Mutations in a minibinder against bacterial adenosylcobinamide kinase

The target was bacterial adenosylcobinamide kinase: MQRGKITLIIGGGRSGKSSYGEALAKAIEGERFYIATAEVTDEEMAKRIEAHQKRREGLFSKTIEEPLDLAKALAKTEGASVVLLDCLTVWLGNVLHRRGLLDYYSEVEEFIEALKNNRTNLIIITNEVGQGIIPATQLSRHYRDHAGWLNQAVAQIADKVVWMVAGIPVVVKGGEV

The starting minibinder was: SREREREREELLREAIKIFLELLIFYNEFMDDGDDDDPDPEDLEILEKLMERAEELLEKLQRQ

Backbone model:
Amino acid sequence: MQRGKITLIIGGGRSGKSSYGEALAKAIEGERFYIATAEVTDEEMAKRIEAHQKRREGLFSKTIEEPLDLAKALAKTEGASVVLLDCLTVWLGNVLHRRGLLDYYSEVEEFIEALKNNRTNLIIITNEVGQGIIPATQLSRHYRDHAGWLNQAVAQIADKVVWMVAGIPVVVKGGEV
Amino acid sequence: SREREREREELLREAIKIFLELLIFYNEFMDDGDDDDPDPEDLEILEKLMERAEELLEKLQRQ
């Protein structure tokens, strides 16, 4: 009861990471909470996000929509048997959009601190970044660097790290799948 | 030159917004184990976002 288990799921596009995270959450009985990081940018995007969210209906009893302050979102998870956070990839994009290109983001530091005191069973989804297609822009390099540092920091705190390869989970930290 | 600096800042914020929209599209609509084909409307949205990103990249490189 001191600290909840943290599982980090890392994968590239079409790796099955969201489906795998949902399957892990489904295996845990009780109240399942979802933390959504996508921010509505216009009405067309809102319709697409809403339709996509309906696919998850019935699995999660509460959705916490928090595009920026994940530490605050984690504080709202009391009572959950499991929380699925989907995803750090979009969340960091939100932070960059709000704050611009900075060397340091207090939102990230606050989130990392909150993870150290996490008391729920938490499943975190993030994208593998670094080696793939790299646009030749300052923005994409800046994002890649910060996403890499964020993923490393979360992985160091996590009890379990799973790498999704073509729909197959590979446990890289913390024992069994 | 102050005007140029403001224009560069506006271009950067627009580029970040487009980048964020691509991240949302990729993570919410394209990244799952679901075997449904992409909606043609979703593909059109992606195409428009890529065109905007390319235009902004060209403007930033010329500045």
């Amino acid at each position: 009861m001191q600290r909840g288990k943290i599982t980090l799921i890392i994968g590239g596009g079409r790796s099955g990471k969201s489906s795998y995270g949902e399957a892990l959450a489904k295996a845990i009985e009780g109240e399942r909470f979802y933390i959504a990081t996508a921010e509505v940018t216009d009405e067309e995007m809102a319709k697409r996000i809403e339709a996509h969210q309906k696919r998850r209906e019935g699995l999660f009893s509460k959705t916490i929509e928090e595009p920026l302050d994940l530490a605050k979102a984690l504080a709202k998870t009391e009572g959950a048997s499991v929380v699925l956070l989907d995803c750090l990839t979009v969340w960091l994009g939100n932070v960059l959009h709000r704050r611009g290109l900075l060397d340091y983001y207090s939102e990230v530091e606050e989130f990392i601190e909150a993870l150290k005191n996490n008391r729920t069973n938490l499943i975190i989804i993030t994208n593998e970044v670094g080696q793939g297609i790299i646009p030749a822009t300052q923005l994409s390099r800046h994002y890649r660097d910060h996403a890499g540092w964020l993923n490393q920091a979360v992985a160091q705190i996590a009890d379990k790290v799973v790498w999704m390869v073509a729909g197959i989970p590979v446990v890289v930290k913390g024992g069994e799948v | 030159s102050r005007e140029r600096e403001r224009e560069r800042e506006e271009l950067l914020r627009e580029a970040i917004k487009i980048f964020l929209e691509l991240l949302i599209f990729y993570n919410e609509f394209m990244d799952d184990g679901d075997d449904d084909d992409p909606d043609p409307e979703d593909l059109e949205i992606l195409e428009k976002l890529m065109e905007r990103a390319e235009e902004l990249l060209e403007k930033l490189q010329r500045q």

All structures were computed, so every effect on binding described here is a prediction and not a measurement.

The first candidate introduced L12→I, I16→L and I45→Y into the starting design, which had no reliable placement on the target. Predicted affinity rose, and it became the running best. In the binder's first helix, I12 met target L101, and L16 settled among target L96, H97, G100, L101 and L139. In the second helix, Y45 lay against target E44, M45 and R48. Together, these largely nonpolar contacts probably anchored the binder.

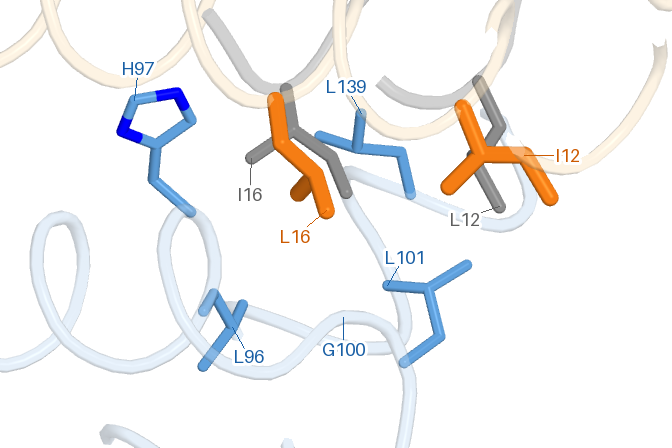
I16→L and L12→I near target L96, L101 and L139, with old side chains gray, new ones orange and target residues blue. Only one of the repeated predictions is pictured each time, with dashes for its possible hydrogen bonds; the text follows the consensus of the predictions, so the two can differ.

Candidate 2 carried L20→K, N27→K, M30→I and E51→A. L20 had touched target G93, N94 and H97, N27 target C87 and V90, and M30 the backbone of target R14, while E51 had no lasting partner. The modelled interface improved, and the mutations were kept. K20 formed a salt bridge with target E39 and a hydrogen bond with target H97, and K27 paired with target D86. Charge pairing may have helped, although no single mutation was isolated.

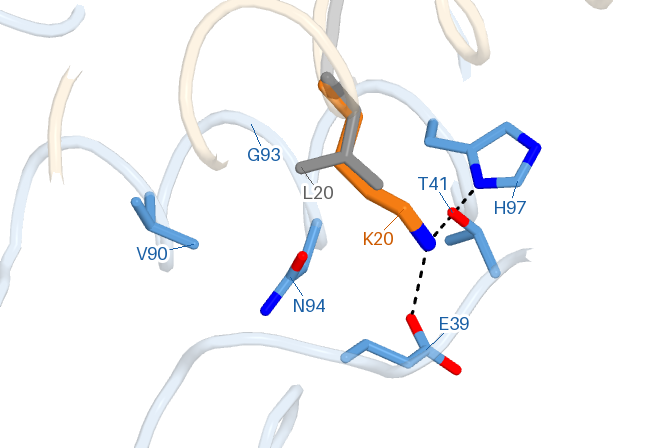
L20→K beside target E39, N94 and H97.

Candidate 3 combined A15→E, F19→R, I30→L and D31→E. A15 had grazed target L139, F19 had rested on target I134 and Y143, I30 had bonded to target R14, and D31 had engaged target G13, R14 and K17. The set was predicted to impair binding and was dropped. R19 hydrogen-bonded to target S140 but brought charge onto a hydrophobic patch, and the longer E31 kept only the salt bridge to target K17. Either change could explain the decline.

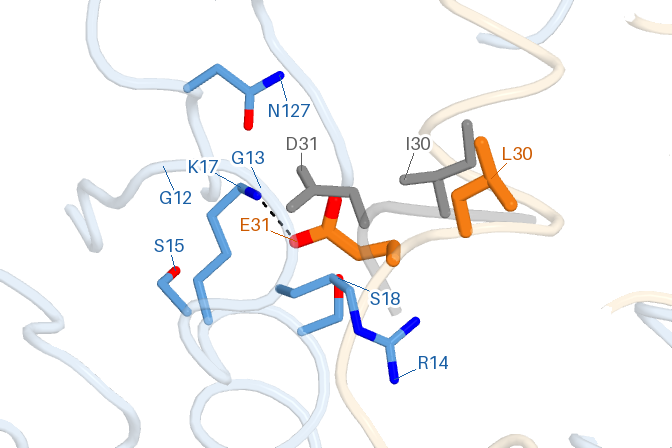
D31→E and I30→L near target G13, R14 and K17.

Candidate 4 made I24→Q and F29→Y, at residues touching target V90 and R48, respectively. Predicted affinity fell below that of the running best. Q24 hydrogen-bonded to the backbone of target E39, and Y29 to target R48. Losses elsewhere, including the bond from binder K20 to target H97, may have outweighed these gains.

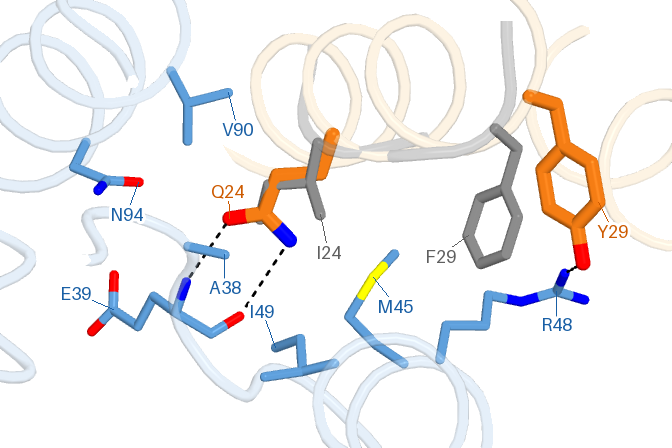
I24→Q and F29→Y with target E39, R48 and V90.

Candidate 5 comprised I12→T, L23→H, K27→E and F29→Y, whose original residues contacted target L101, Y143, D86 and R48, respectively. By the model, it was far less likely to bind and was discarded. No dependable binding position remained, plausibly because E27 would repel target D86 and the more polar T12 and H23 would weaken hydrophobic packing.

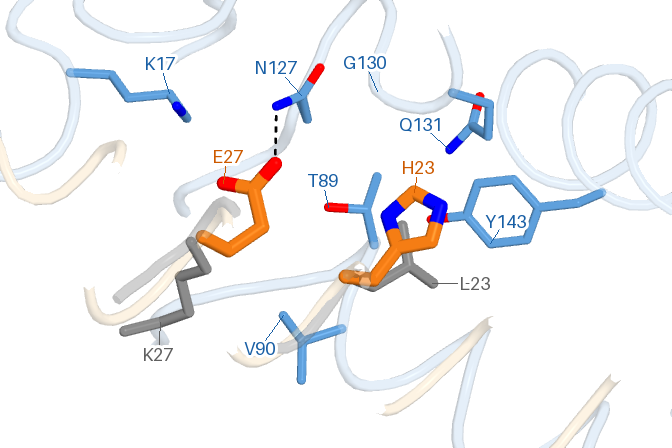
L23→H and K27→E near target K17, V90 and Y143.

Candidate 6 introduced K17→E, P38→F and Y45→F. Binder K17 had touched target H97, P38 in the loop had no regular contact, and Y45 had hydrogen-bonded to target D42. The modelled interface deteriorated, and the running best stood. E17 and F45 preserved their packing and F38 found no partner, but F45 lacked the hydroxyl needed to bond to target D42, one possible cause.

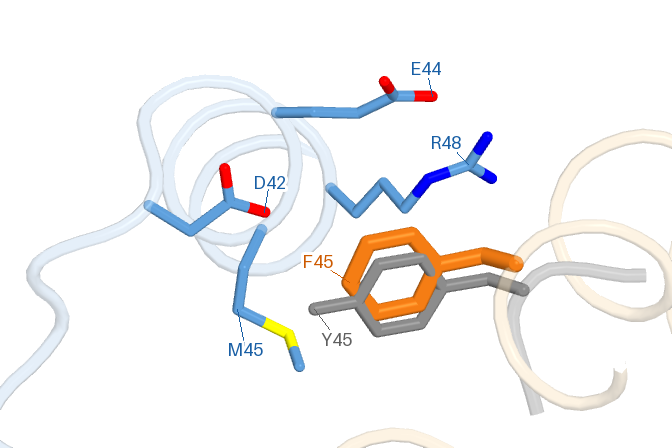
Y45→F beside target D42, E44 and M45.

Candidate 7 paired Y26→D with E28→F. Y26 had bonded to the backbone of target G13, and E28 had contacted target I49 and H52. The pair was predicted to improve binding and was carried forward. D26 lay against target I133, while F28 fitted among target A38, I49 and H52, a largely nonpolar site that probably suited a ring better than a carboxylate.

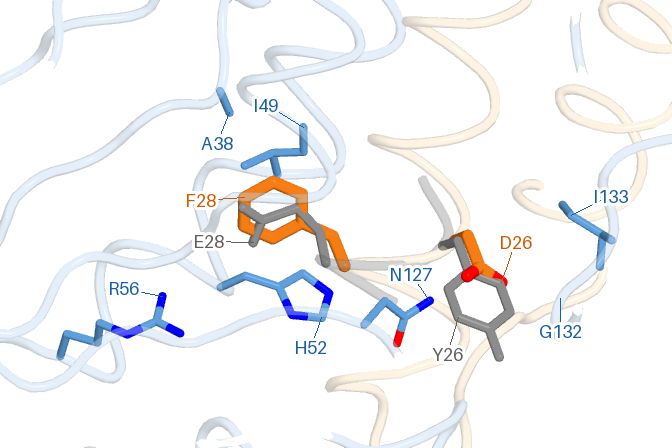
E28→F and Y26→D with target A38, I49, H52 and I133.

Candidate 8 carried R8→Q, E41→F and L46→D. R8 had brushed target Q138, E41 had formed a salt bridge with target R48, and L46 had leaned on target I133. Predicted affinity fell sharply, and none was kept. F41 still touched target R48 without pairing with its charge, and Q8 and D46 made no lasting contact. The lost salt bridge and hydrophobic contact were likely contributors.

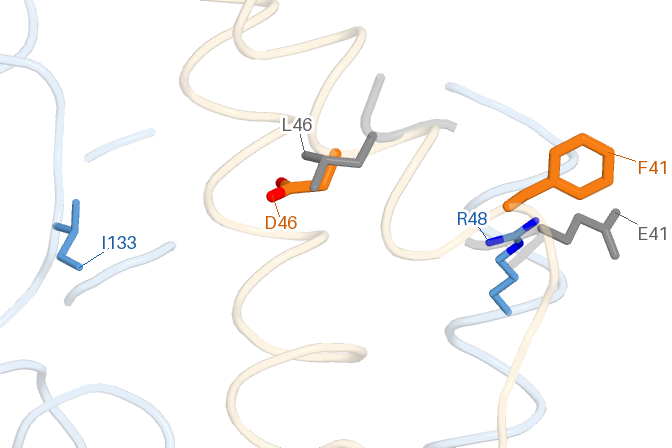
E41→F and L46→D near target R48 and I133.

Candidate 9 combined L16→Y, K27→V, D32→M and D37→Q. L16 had occupied the patch around target L96, K27 and D32 had paired with target D86 and R56, respectively, and the D37 backbone had bonded to target R14. It was much less likely to bind, by the model, and was set aside. The binder could no longer be placed reliably, perhaps because salt bridges vanished and tyrosine crowded the leucine site.

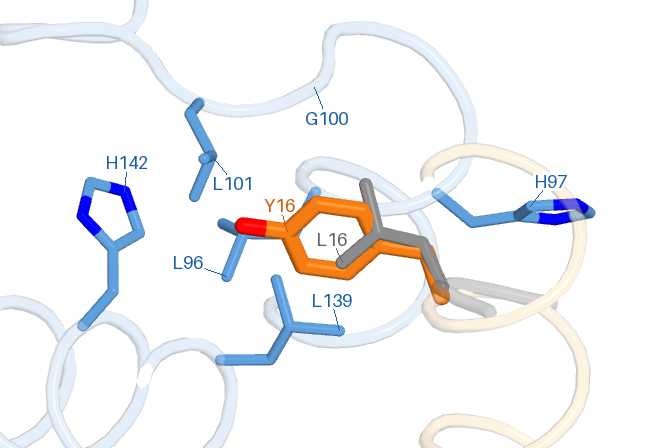
L16→Y among target L96, H97, L101 and L139.

Candidate 10 joined I24→Q to L57→D. I24 had touched target M45 and V90, and L57 target T137. Predicted affinity was essentially unchanged, and the running best was retained. D57 stayed against target T137 and Q24 again bonded to the target E39 backbone, a gain possibly offset by reduced packing of binder F25 and F29.

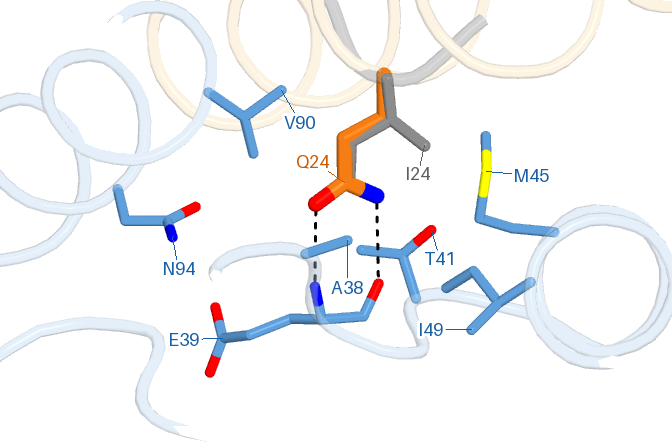
I24→Q near target E39, M45 and V90.

Candidate 11 made R13→N, K20→L, E21→K and K27→F. R13 had skimmed target H97 and R98, E21 had sat near the like-charged target D42, and K20 and K27 had paired with target E39 and D86. The modelled interface deteriorated markedly, and the set was rejected. K21 gained a salt bridge to target D42, but L20 and F27 offered only packing. Covering target D86 with an uncharged ring may have been especially costly.

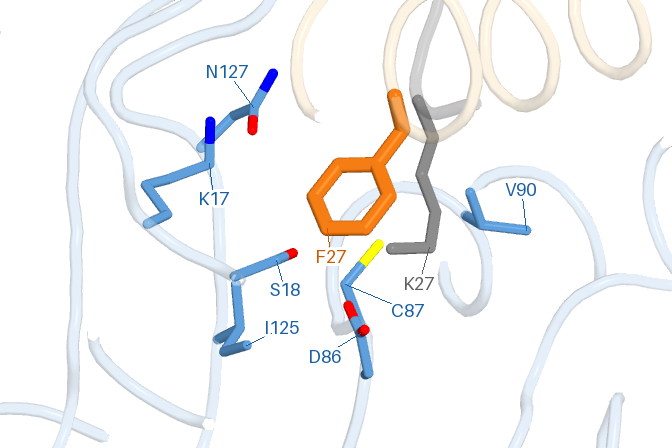
K27→F beside target D86, C87, V90 and I125.

Candidate 12 comprised L23→S, F28→N, G33→R and E41→L. L23 had contacted target I134 and Y143, F28 the site around target I49, G33 target R14, and E41 target R48. The mutations were predicted to impair binding severely and were dropped. No trustworthy arrangement emerged. Small polar residues presumably could not replace the hydrophobic ones, and losing glycine may have strained the loop.

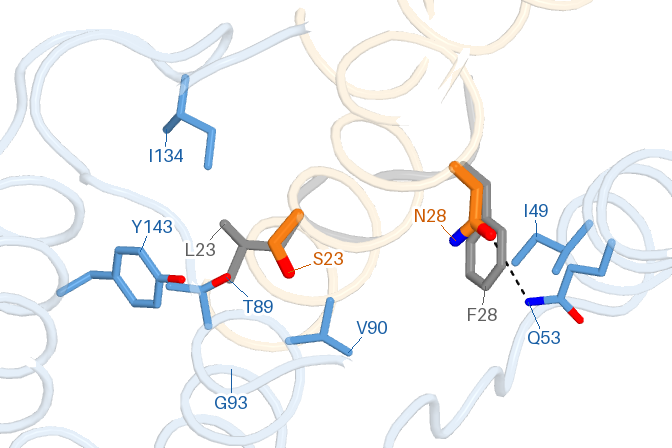
F28→N and L23→S with target I49, I134 and Y143.

Candidate 13 introduced E21→F, next to target D42, and F29→N, where the ring had rested on target R48, I49 and H52. Predicted affinity fell steeply, leaving the running best in place. F21 reached target M45, while N29 hydrogen-bonded to target R48 but lost the other partners, suggesting that position 29 needed aromatic bulk.

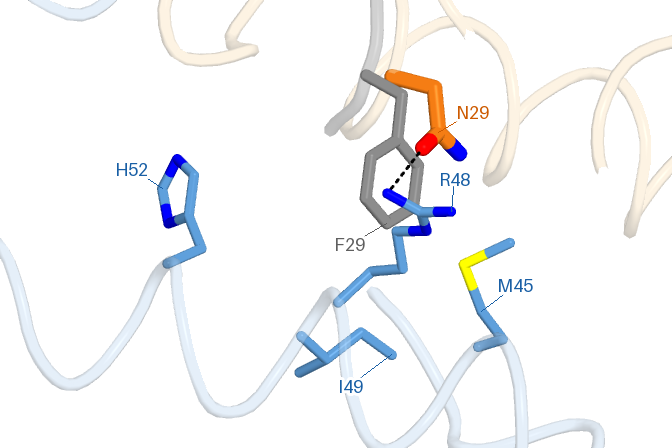
F29→N near target R48, I49 and H52.

Candidate 14 combined E21→K, I24→Q, M50→Q and L57→D, at residues lying by target D42, V90, P135 and T137, respectively. By the model, it was more likely to bind, and it became the running best. K21 replaced a repulsion with a salt bridge to target D42. Q24, Q50 and D57 bonded to the target backbone at E39, I133 and Q138. Since I24→Q with L57→D had been neutral, the gain probably depended on E21→K, M50→Q or both.

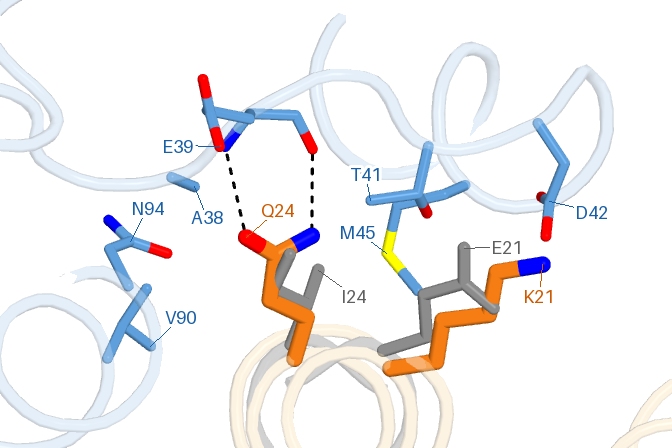
I24→Q and E21→K with target E39, T41 and D42.

Candidate 15 paired K20→L with F29→Y. K20 had engaged target E39 and H97, and F29 target E44, M45 and R48. Predicted affinity rose, and both were retained. L20 gave up the salt bridge but nestled against target T41, G93, N94 and H97. Y29 stayed on target M45 and R48, and binder Q24 gained a hydrogen bond to target T41. Both mutations had appeared in poorer candidates, so their value probably depended on the accompanying residues.

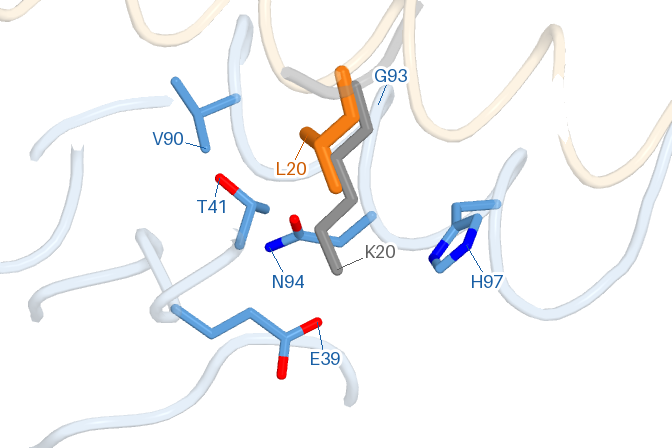
K20→L among target T41, G93, N94 and H97.

Candidate 16 made D26→Y and Q50→V. D26 had touched target I133, and Q50 had bonded to that residue's backbone while resting on target P135. The modelled interface deteriorated, and neither was kept. Y26 hydrogen-bonded to target G13 and N127, but V50 scarcely reached the target, and binder L22 and L23 parted from target I134. Looser contact along this target loop may have outweighed the new bonds.

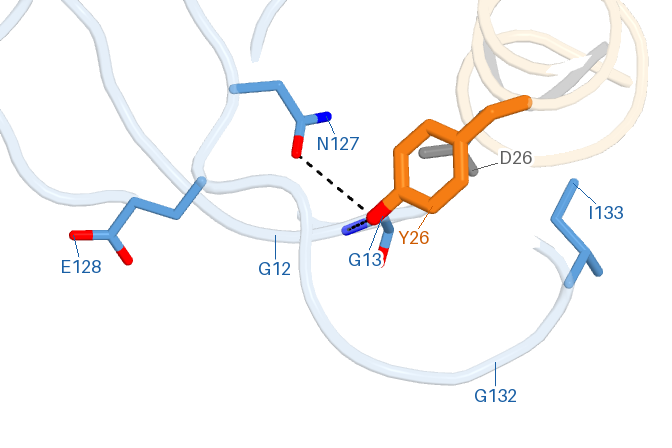
D26→Y near target G13, N127 and I133.

Candidate 17 carried I12→E, K17→L, F19→L and D37→P. Binder I12 had touched target L101, binder K17 target H97, F19 target I134, L139, S140 and Y143, and D37 target R14 and R48. Predicted affinity held about level, and the running best stood. E12 and P37 made only glancing contact, L19 retained target I134 and Y143, and L17 added target T41. A new salt bridge from binder D34 to target R14 may have helped to compensate.

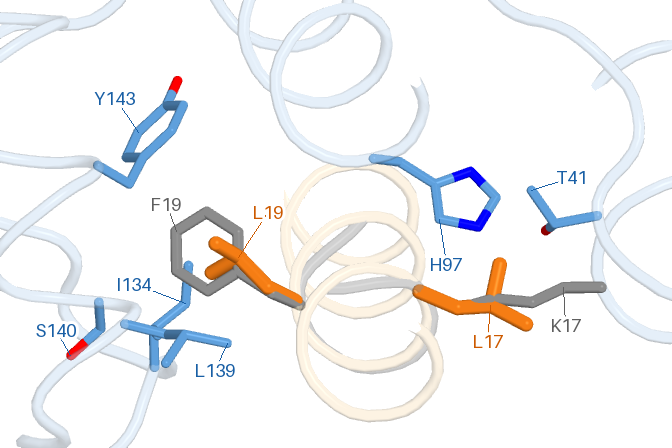
F19→L and K17→L with target T41, H97, I134 and Y143.

Candidate 18 introduced F19→H, F25→L, D31→L and A53→Q. F19 had covered the patch around target I134, F25 had touched target I133, D31 had engaged target G13, R14 and K17, and A53 had grazed target P135 and T137. The set was predicted to impair binding greatly and was discarded. H19 lost target I134 and S140, L25 shifted to target R48, and L31 and Q53 had no stable partners. Losing the polar contacts of D31 along with hydrophobic packing was the likely cause.

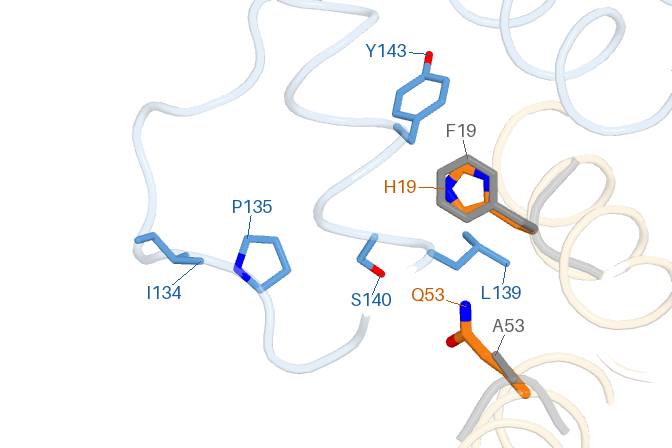
F19→H and A53→Q near target I134, P135 and Y143.

The best design overall was candidate 15, which accumulated the mutations of candidates 1, 2, 7, 14 and 15, with position 20 returned to leucine. By the model, it was far more likely to bind than the starting design.

Its sequence was: SREREREREELIREALKIFLKLLQFDKFYIDDGDDDDPDPEDLEYLEKLQARAEELDEKLQRQ

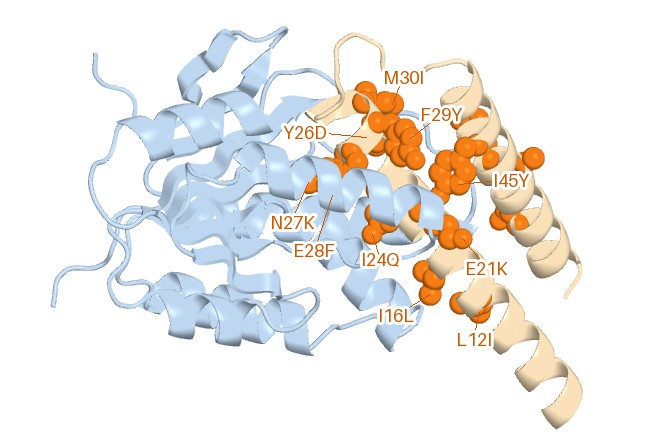
The final complex, with the target pale blue, the binder pale orange and side chains that differ from the start as orange spheres.

The predictions favored a first helix with a hydrophobic face: L16 against target L96, L101 and L139, nonpolar residues at 19 and 23 against target I134 and Y143, and aromatic rings at 28 and 29 along the target helix from M45 to H52. They also favored matched charges, with binder K27 facing target D86, binder D31 facing target K17, and binder K21 facing target D42. Position 20 accepted lysine or leucine depending on context, and Q24 supplied hydrogen bonds to target E39 and T41. In the second helix, the preferred design placed the Y45 hydroxyl on target D42, L46 on target I133, and polar Q50 and D57 against the target backbone.

Because mutations came in groups, these preferences remain inferences. The models generally disfavored candidates that removed the lysine at 27 or the aspartate at 31, enlarged position 16, or put polar or charged side chains at 19, 23, 28 or 46. Extra hydrogen bonds did not reliably raise predicted affinity when existing packing was lost.